Fitting a nanobody to a DUF6265 protein

How does a binder grip a surface where greasy side chains lie among charged ones? It has to cover the hydrocarbon while offering partners to any polar groups it cuts off from water. That is the problem posed by this site, formed by strands and loops of a DUF6265 domain-containing protein from Dyadobacter.

Target sequence: MTRQTGFSKCVMRNGLVVLLLASAAMIQGEGFTKSDFEKLSAIVGSWKMQRSGGNMYETWRRVSPVEFSGISYKIENGDTIKLETVRLYLSNRRVIYAPVAFGQNDEKEVLFDLKSIEGKKFIFENPKHDFPQRIGYAFLPADSLHAYIEGTIDSKPRHIDYKYSKLR

Starting nanobody: QVQLVESGGALVQPGGSLRLSCAASGFISESAIMRWYRQAPGKEREWVAGMHYLWGPTSYEDSVKGRFTISRDDARNTVYLQMNSLKPEDTAVYYCNVRYTGDYWGQGTQVTVSS

Co-folded model of the target and the binder:
């Protein structure tokens, strides 16, 4: 900065002003629309991943023009376990993936914001969460869905994949 | 706005049964979780039971599991808590709660289990 330019107003710029303006542009330009949210309609239906230790399932329904509701669970020895419900919704140009582990005492939703759409891949983040900090859904050919969770636990990286096929 | 009104609280003897009702007026999102809480004198409010509106699975606090049952009647827009094998430690004000983007609470209904 530059510096003695009148207005020196470019100063923080030297990285700071420019970075601030770029951040503001990202905030204003990177909000998500109804058209962006509608791309997630590919999630509607029932999904199964076959596993030797018990099958995993996710089922999704649309509940409003701006919201999908999901339930995920595992069937193990005839019992339903690891049951979670999820709200996936558009609000104020944000797309929120909000799971709750149903059956835990008074556990609150954990909110993950959609960070990016890369073709048919949707990446949601919550950097403050213990684990996961990122959740991805990629809609693949042949009615396949690759979901994953990732982040760190005690500074160690963790990544878990779920490869689903759509039930008809 | 959702308004919730609990009813059915009463004085009962140990081992007795009671059914609480929570009548809801207004819109409840299908993504909501319907819950019962209770607060004994001098204690913090504690979660008792929950039920997902759309998907239906239920959950219970350990001390009431097997004795209490949460259910609903869509036609009456009402949530129930069936309480069996009541014990003195179940004495509390019971609150209905609906959780969606925020929390909506009823006014509470008193349950007293005493010999």

All structures and effects on binding described here come from computer prediction, with no laboratory measurement behind them. Residues are numbered sequentially along each chain, without an antibody numbering scheme. Each candidate is built on, and compared with, the best design so far: the incumbent.

The first candidate is I33L/R99Y. The binder's Ile33, in CDR1, rests on target Val100 and Phe102, while Arg99, in CDR3, only grazes target Lys108. The pair is predicted to be beneficial and becomes the incumbent. Leu33 keeps the same partners, Tyr99 lies against target Glu109, and binder Thr101 gains a hydrogen bond to target Arg87. Better packing by CDR3 may explain the gain, though neither change is tested alone.

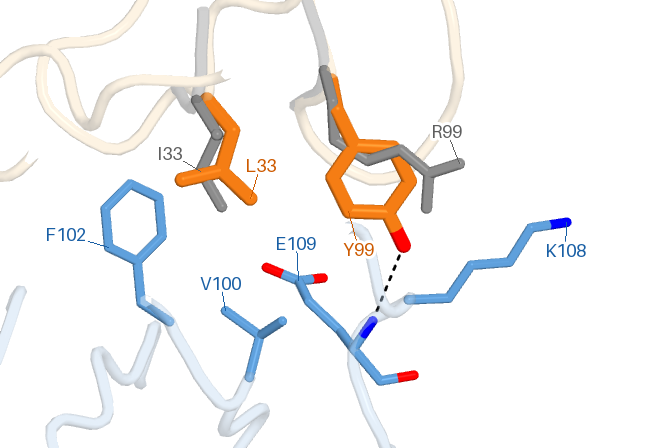
I33L/R99Y beside target Val100, Phe102, Lys108 and Glu109, with old side chains gray, new ones orange and target residues blue. Here and below, any dashes link polar atoms that lie close in one sampled model; only those that persist from model to model count as bonds in the text.

Next comes R35H/G50S. Arg35 in CDR1 hydrogen-bonds to the backbone of target Glu107, and Gly50 in CDR2 brushes target Phe102. The result is a large predicted loss, with no reliable placement of the nanobody. Histidine may be too short to preserve arginine's bond.

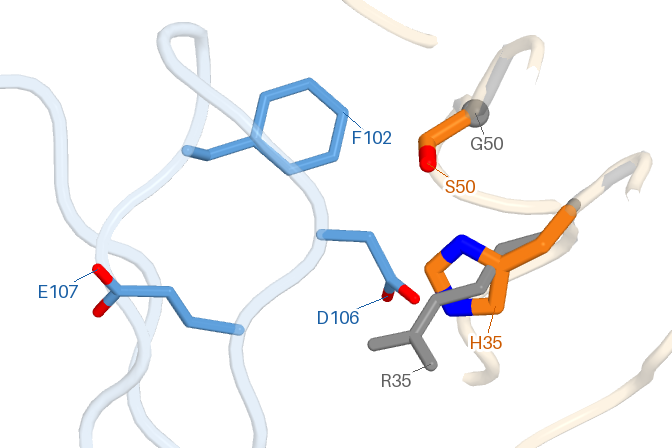
R35H/G50S overlaid on the incumbent's pose, near target Phe102, Asp106 and Glu107.

E30L/Y99F alters CDR1's Glu30, which lightly touches target Arg61 and Val63, and Tyr99, which sits against target Glu109. The predicted effect is strongly negative, and the binding geometry becomes uncertain. Both changes remove polar groups, which may matter beside charged target residues.

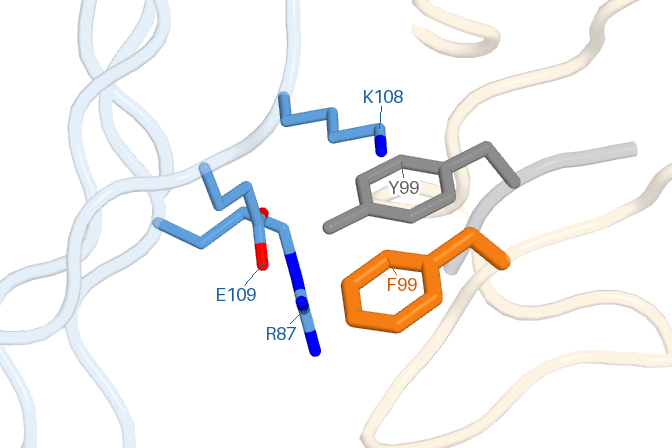
Y99F with target Arg87, Lys108 and Glu109.

In L33P/Y100N, the outgoing leucine covers target Val100 and Phe102, while CDR3's Tyr100 hydrogen-bonds to target Glu67 and leans on Arg87. This candidate is predicted to be strongly deleterious and yields no convincing complex. Proline could distort CDR1, and asparagine offers much less packing surface than tyrosine.

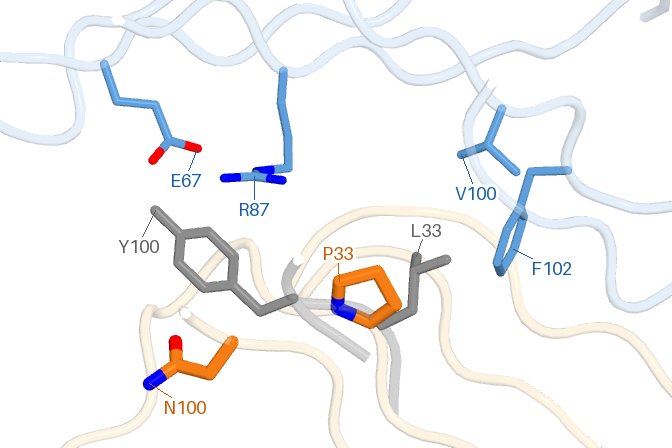
L33P/Y100N overlaid on the incumbent's pose, with target Glu67, Arg87, Val100 and Phe102.

L54F/S59G falls within CDR2, where Leu54 meets target Arg61 and Ser59 skims target Phe102 and Gly103. It brings a predicted gain, and both changes carry forward. Phe54 stays on Arg61, and Gly59 remains a marginal contact. Binder Glu30, His52 and Pro57 gain packing against target Val63, Phe102 and Thr85, respectively, while binder Thr101 loses its hydrogen bond. The benefit may come from the loops settling differently.

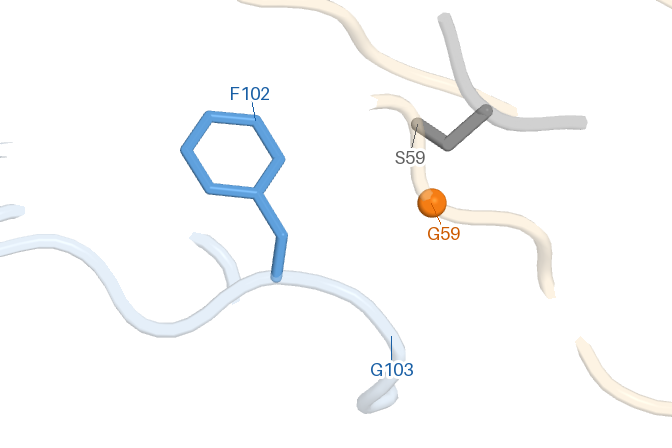
S59G beside target Phe102 and Gly103.

G50T/P57V also lies in CDR2. Gly50 has no consistent partner, whereas Pro57 touches target Ile71, Thr85 and Phe102. The predicted effect is positive, making this the incumbent. Thr50 now reaches target Phe102, and Val57 covers both that ring and target Leu83, although binder His52 loses contact with the ring. The branched side chains plausibly fit this hydrophobic patch more closely.

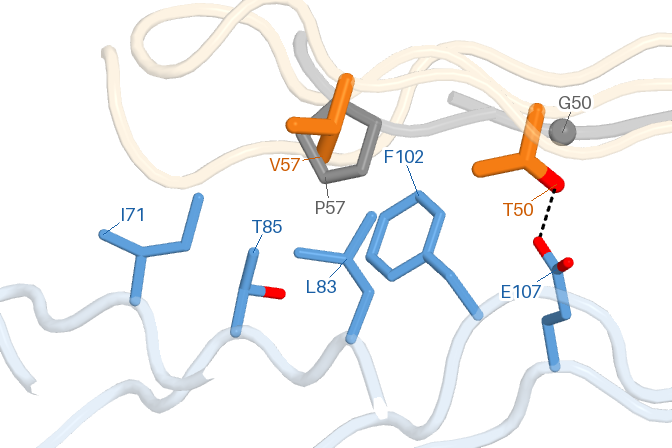
G50T/P57V among target Ile71, Leu83, Thr85, Phe102 and Glu107.

L33E/Y99I replaces the leucine on target Val100 and the tyrosine that now both contacts and hydrogen-bonds to target Glu109. A large predicted loss follows, without a dependable binding arrangement. A carboxylate probably suits the valine poorly, and isoleucine cannot supply the hydrogen bond.

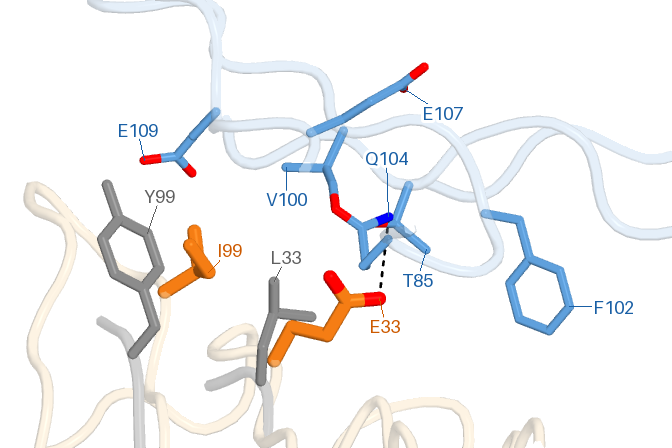
L33E/Y99I near target Val100, Phe102, Glu107 and Glu109.

With E30M/H52E, the binder exchanges Glu30, which forms a salt bridge with target Arg61 and touches Val63, and His52, which rests on target Thr85. The pair is predicted to be strongly deleterious, leaving the nanobody's position unresolved. Losing the salt bridge or burying a new charge could be responsible.

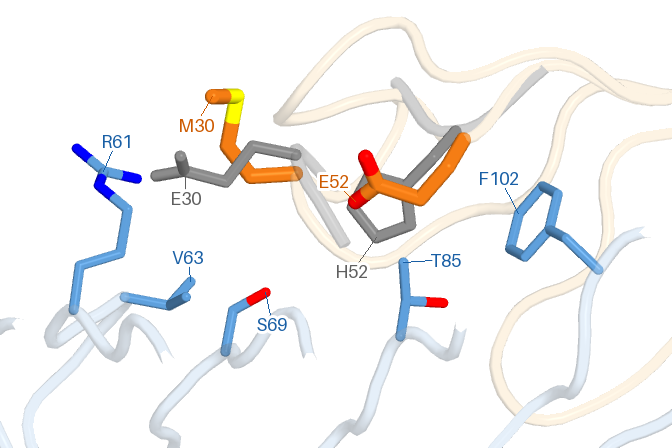
E30M/H52E overlaid on the incumbent's pose, near target Arg61, Val63 and Thr85.

L33R/Y99K puts positive charges where the binder meets target Val100 and Glu109. The predicted effect is strongly negative. Arg33 still touches Val100, and both it and binder Arg35 form salt bridges with target Asp106. However, Lys99 finds no lasting partner, and framework Trp47 leaves target Glu107. The new charge pairs apparently fail to repay the lost contacts and the cost of shedding water.

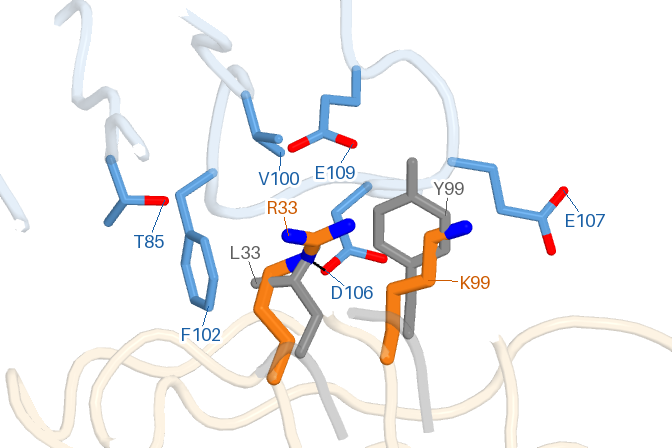
L33R/Y99K with target Val100, Asp106, Glu107 and Glu109.

H52T/W55Y changes the histidine on target Thr85 along with CDR2's Trp55. That tryptophan spreads across target Thr59, Arg61, Ser69, Gly70, Ile71 and Thr85, hydrogen-bonding to Ser69 and the Gly70 backbone. The predicted loss is large, and no trustworthy pose emerges. Tyrosine probably cannot reproduce the indole's breadth and bonding geometry.

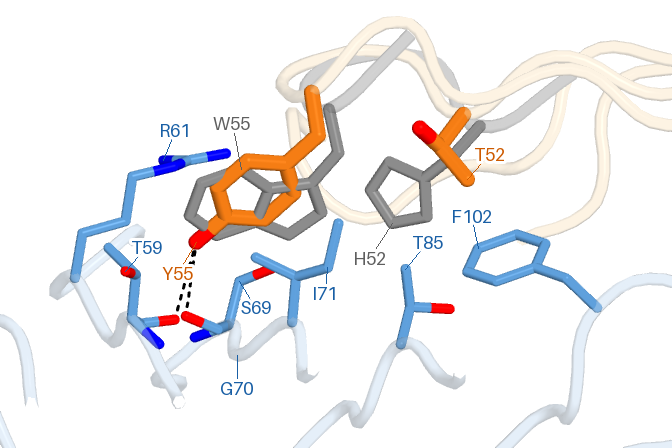
H52T/W55Y among target Thr59, Arg61, Ser69, Gly70, Ile71 and Thr85.

L33I/G59Y restores the original isoleucine over target Val100 and enlarges Gly59, which grazes target Phe102 and Glu107. It is predicted to be strongly deleterious. Ile33 keeps its partner and Tyr59 reaches target Gly103, but binder Glu30, Trp47 and Thr50 all lose packing contacts. The bulky tyrosine may be nudging the nanobody out of position.

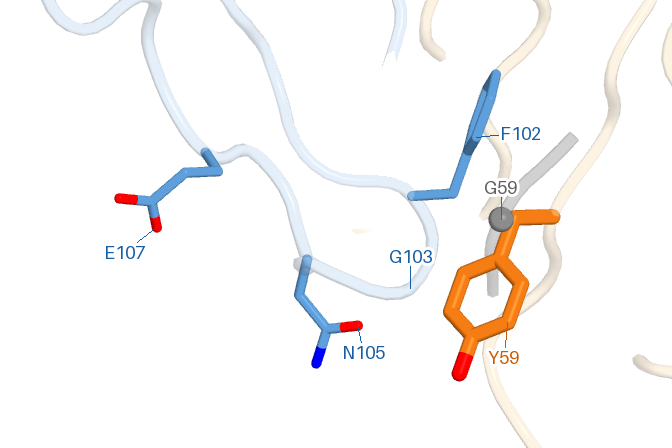
G59Y beside target Phe102, Gly103, Asn105 and Glu107.

F54G/Y100L swaps out the phenylalanine on target Arg61 and the tyrosine on target Glu67 and Arg87. The candidate is predicted to be neutral, so the incumbent stays. Gly54 hydrogen-bonds to Arg61 through its backbone, while Leu100 keeps the Arg87 contact without bonding to Glu67. Neither ring seems essential, although opposing effects could be cancelling.

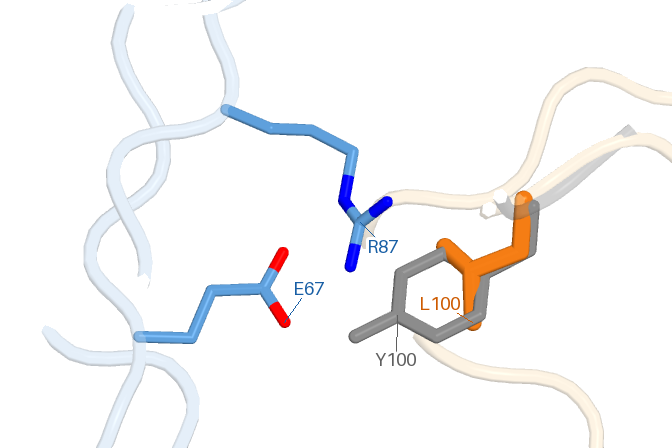
Y100L with target Glu67 and Arg87.

F54H/T58S changes the same phenylalanine on target Arg61, plus CDR2's Thr58, at the fringe of target Phe102. The predicted effect is negative. His54 and Ser58 keep those same relationships, so the contacts do not explain the loss.

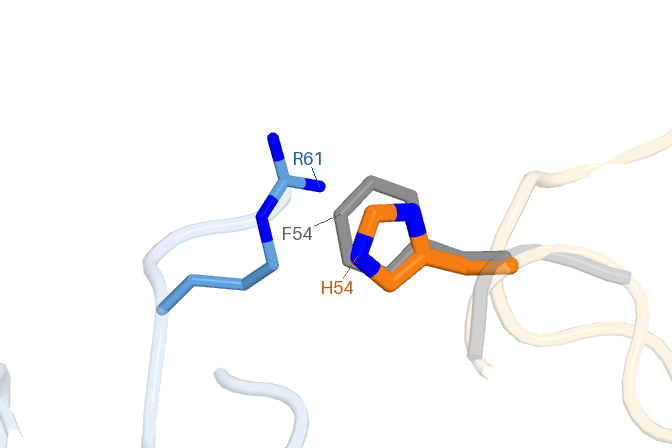
F54H beside target Arg61.

In W55T/Y100Q, the departing tryptophan spans the target strands around Ser69, and the tyrosine engages target Glu67 and Arg87. This gives a large predicted loss and no credible docking. Since the binder tolerates leucine at position 100 in another pairing, the missing indole is the likelier cause, though glutamine may contribute.

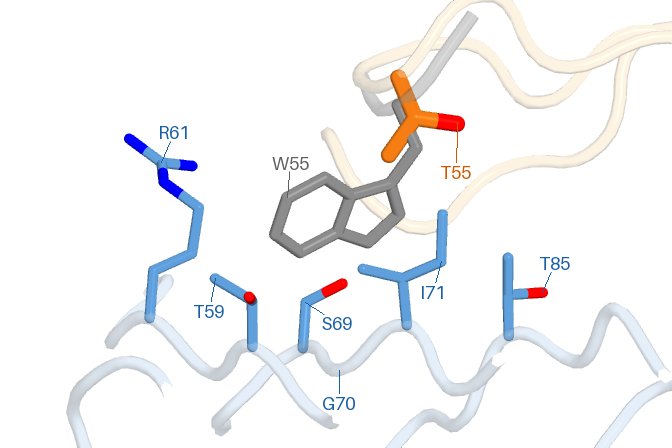
W55T overlaid on the incumbent's pose, with target Thr59, Arg61, Ser69, Gly70, Ile71 and Thr85.

L33W/G59E enlarges both the leucine on target Val100 and the glycine near target Phe102 and Glu107. It is predicted to be strongly deleterious, with the complex poorly defined. Tryptophan may crowd the interface, and the new glutamate may repel Glu107.

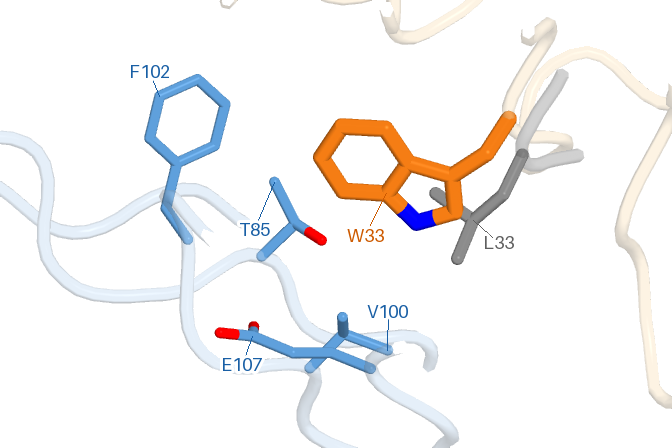
L33W among target Thr85, Val100, Phe102 and Glu107.

L33Q/Y99F places an amide where leucine meets target Val100 and removes the hydroxyl from the tyrosine bonded to target Glu109. The predicted effect is strongly negative. Gln33 shifts to target Phe102, while Phe99 stays against Glu109 without the hydrogen bond. Either the lost valine contact or the lost bond could account for this.

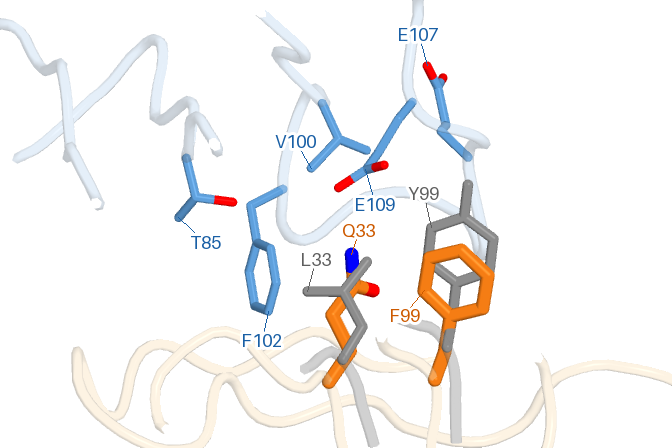
L33Q/Y99F near target Val100, Phe102 and Glu109.

T50G/Y99R returns the threonine on target Phe102 and the tyrosine on target Glu109 to their starting identities. The outcome is a large predicted loss. Gly50 scarcely reaches Phe102, though binder Leu33 and His52 move onto it, and Arg99 forms a salt bridge with Glu109. Charge pairing seems a poor substitute for the packing these changes remove.

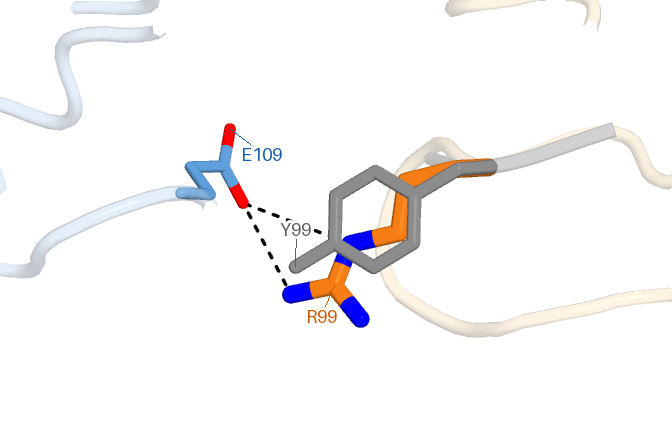
Y99R beside target Glu109.

The best design overall is therefore the incumbent established by G50T/P57V, carrying I33L/G50T/L54F/P57V/S59G/R99Y. It shows a large predicted gain over the starting nanobody, and its interface is modelled with confidence.

Final nanobody: QVQLVESGGALVQPGGSLRLSCAASGFISESALMRWYRQAPGKEREWVATMHYFWGVTGYEDSVKGRFTISRDDARNTVYLQMNSLKPEDTAVYYCNVYYTGDYWGQGTQVTVSS

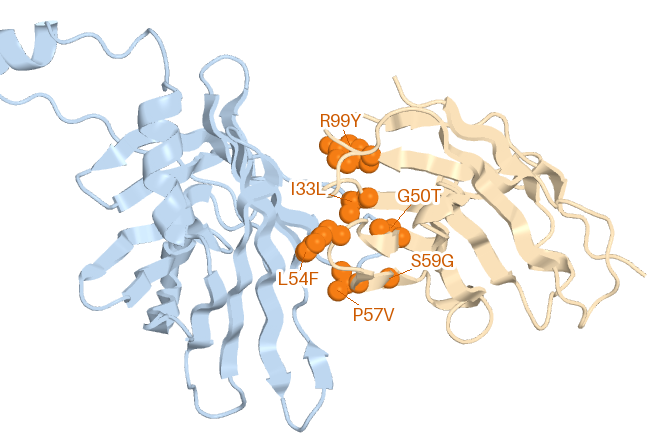
The final complex, with the target pale blue, the binder pale orange and side chains that differ from the start as orange spheres.

What does this target want from a binder? Because the changes come in pairs, preferences at single positions remain inferences. The predictions favor tryptophan at binder position 55, lying across the strands and bonding to target Ser69 and Gly70. For the target's hydrophobic loop residues, they favor modest side chains: binder Leu33 on Val100, Thr50 on Phe102, and Val57 on Leu83 and Phe102. Nearby, binder His52 covers target Thr85, and binder position 59 fares best when small.

Around that core, the favored design pairs binder Glu30 with target Arg61, Arg35 with the target's Glu107 backbone, and Tyr99 with target Glu109, where tyrosine offers both a ring and a hydrogen bond. Binder positions 54 and 100, which face target arginines, appear more flexible in their requirements, accepting glycine and leucine together.

The predictions argue against shrinking the binder's Trp55, replacing its Tyr99, enlarging position 59, or putting charge, polarity, proline or extra bulk at position 33. They also discourage trading close packing for new salt bridges, however inviting the target's charges look.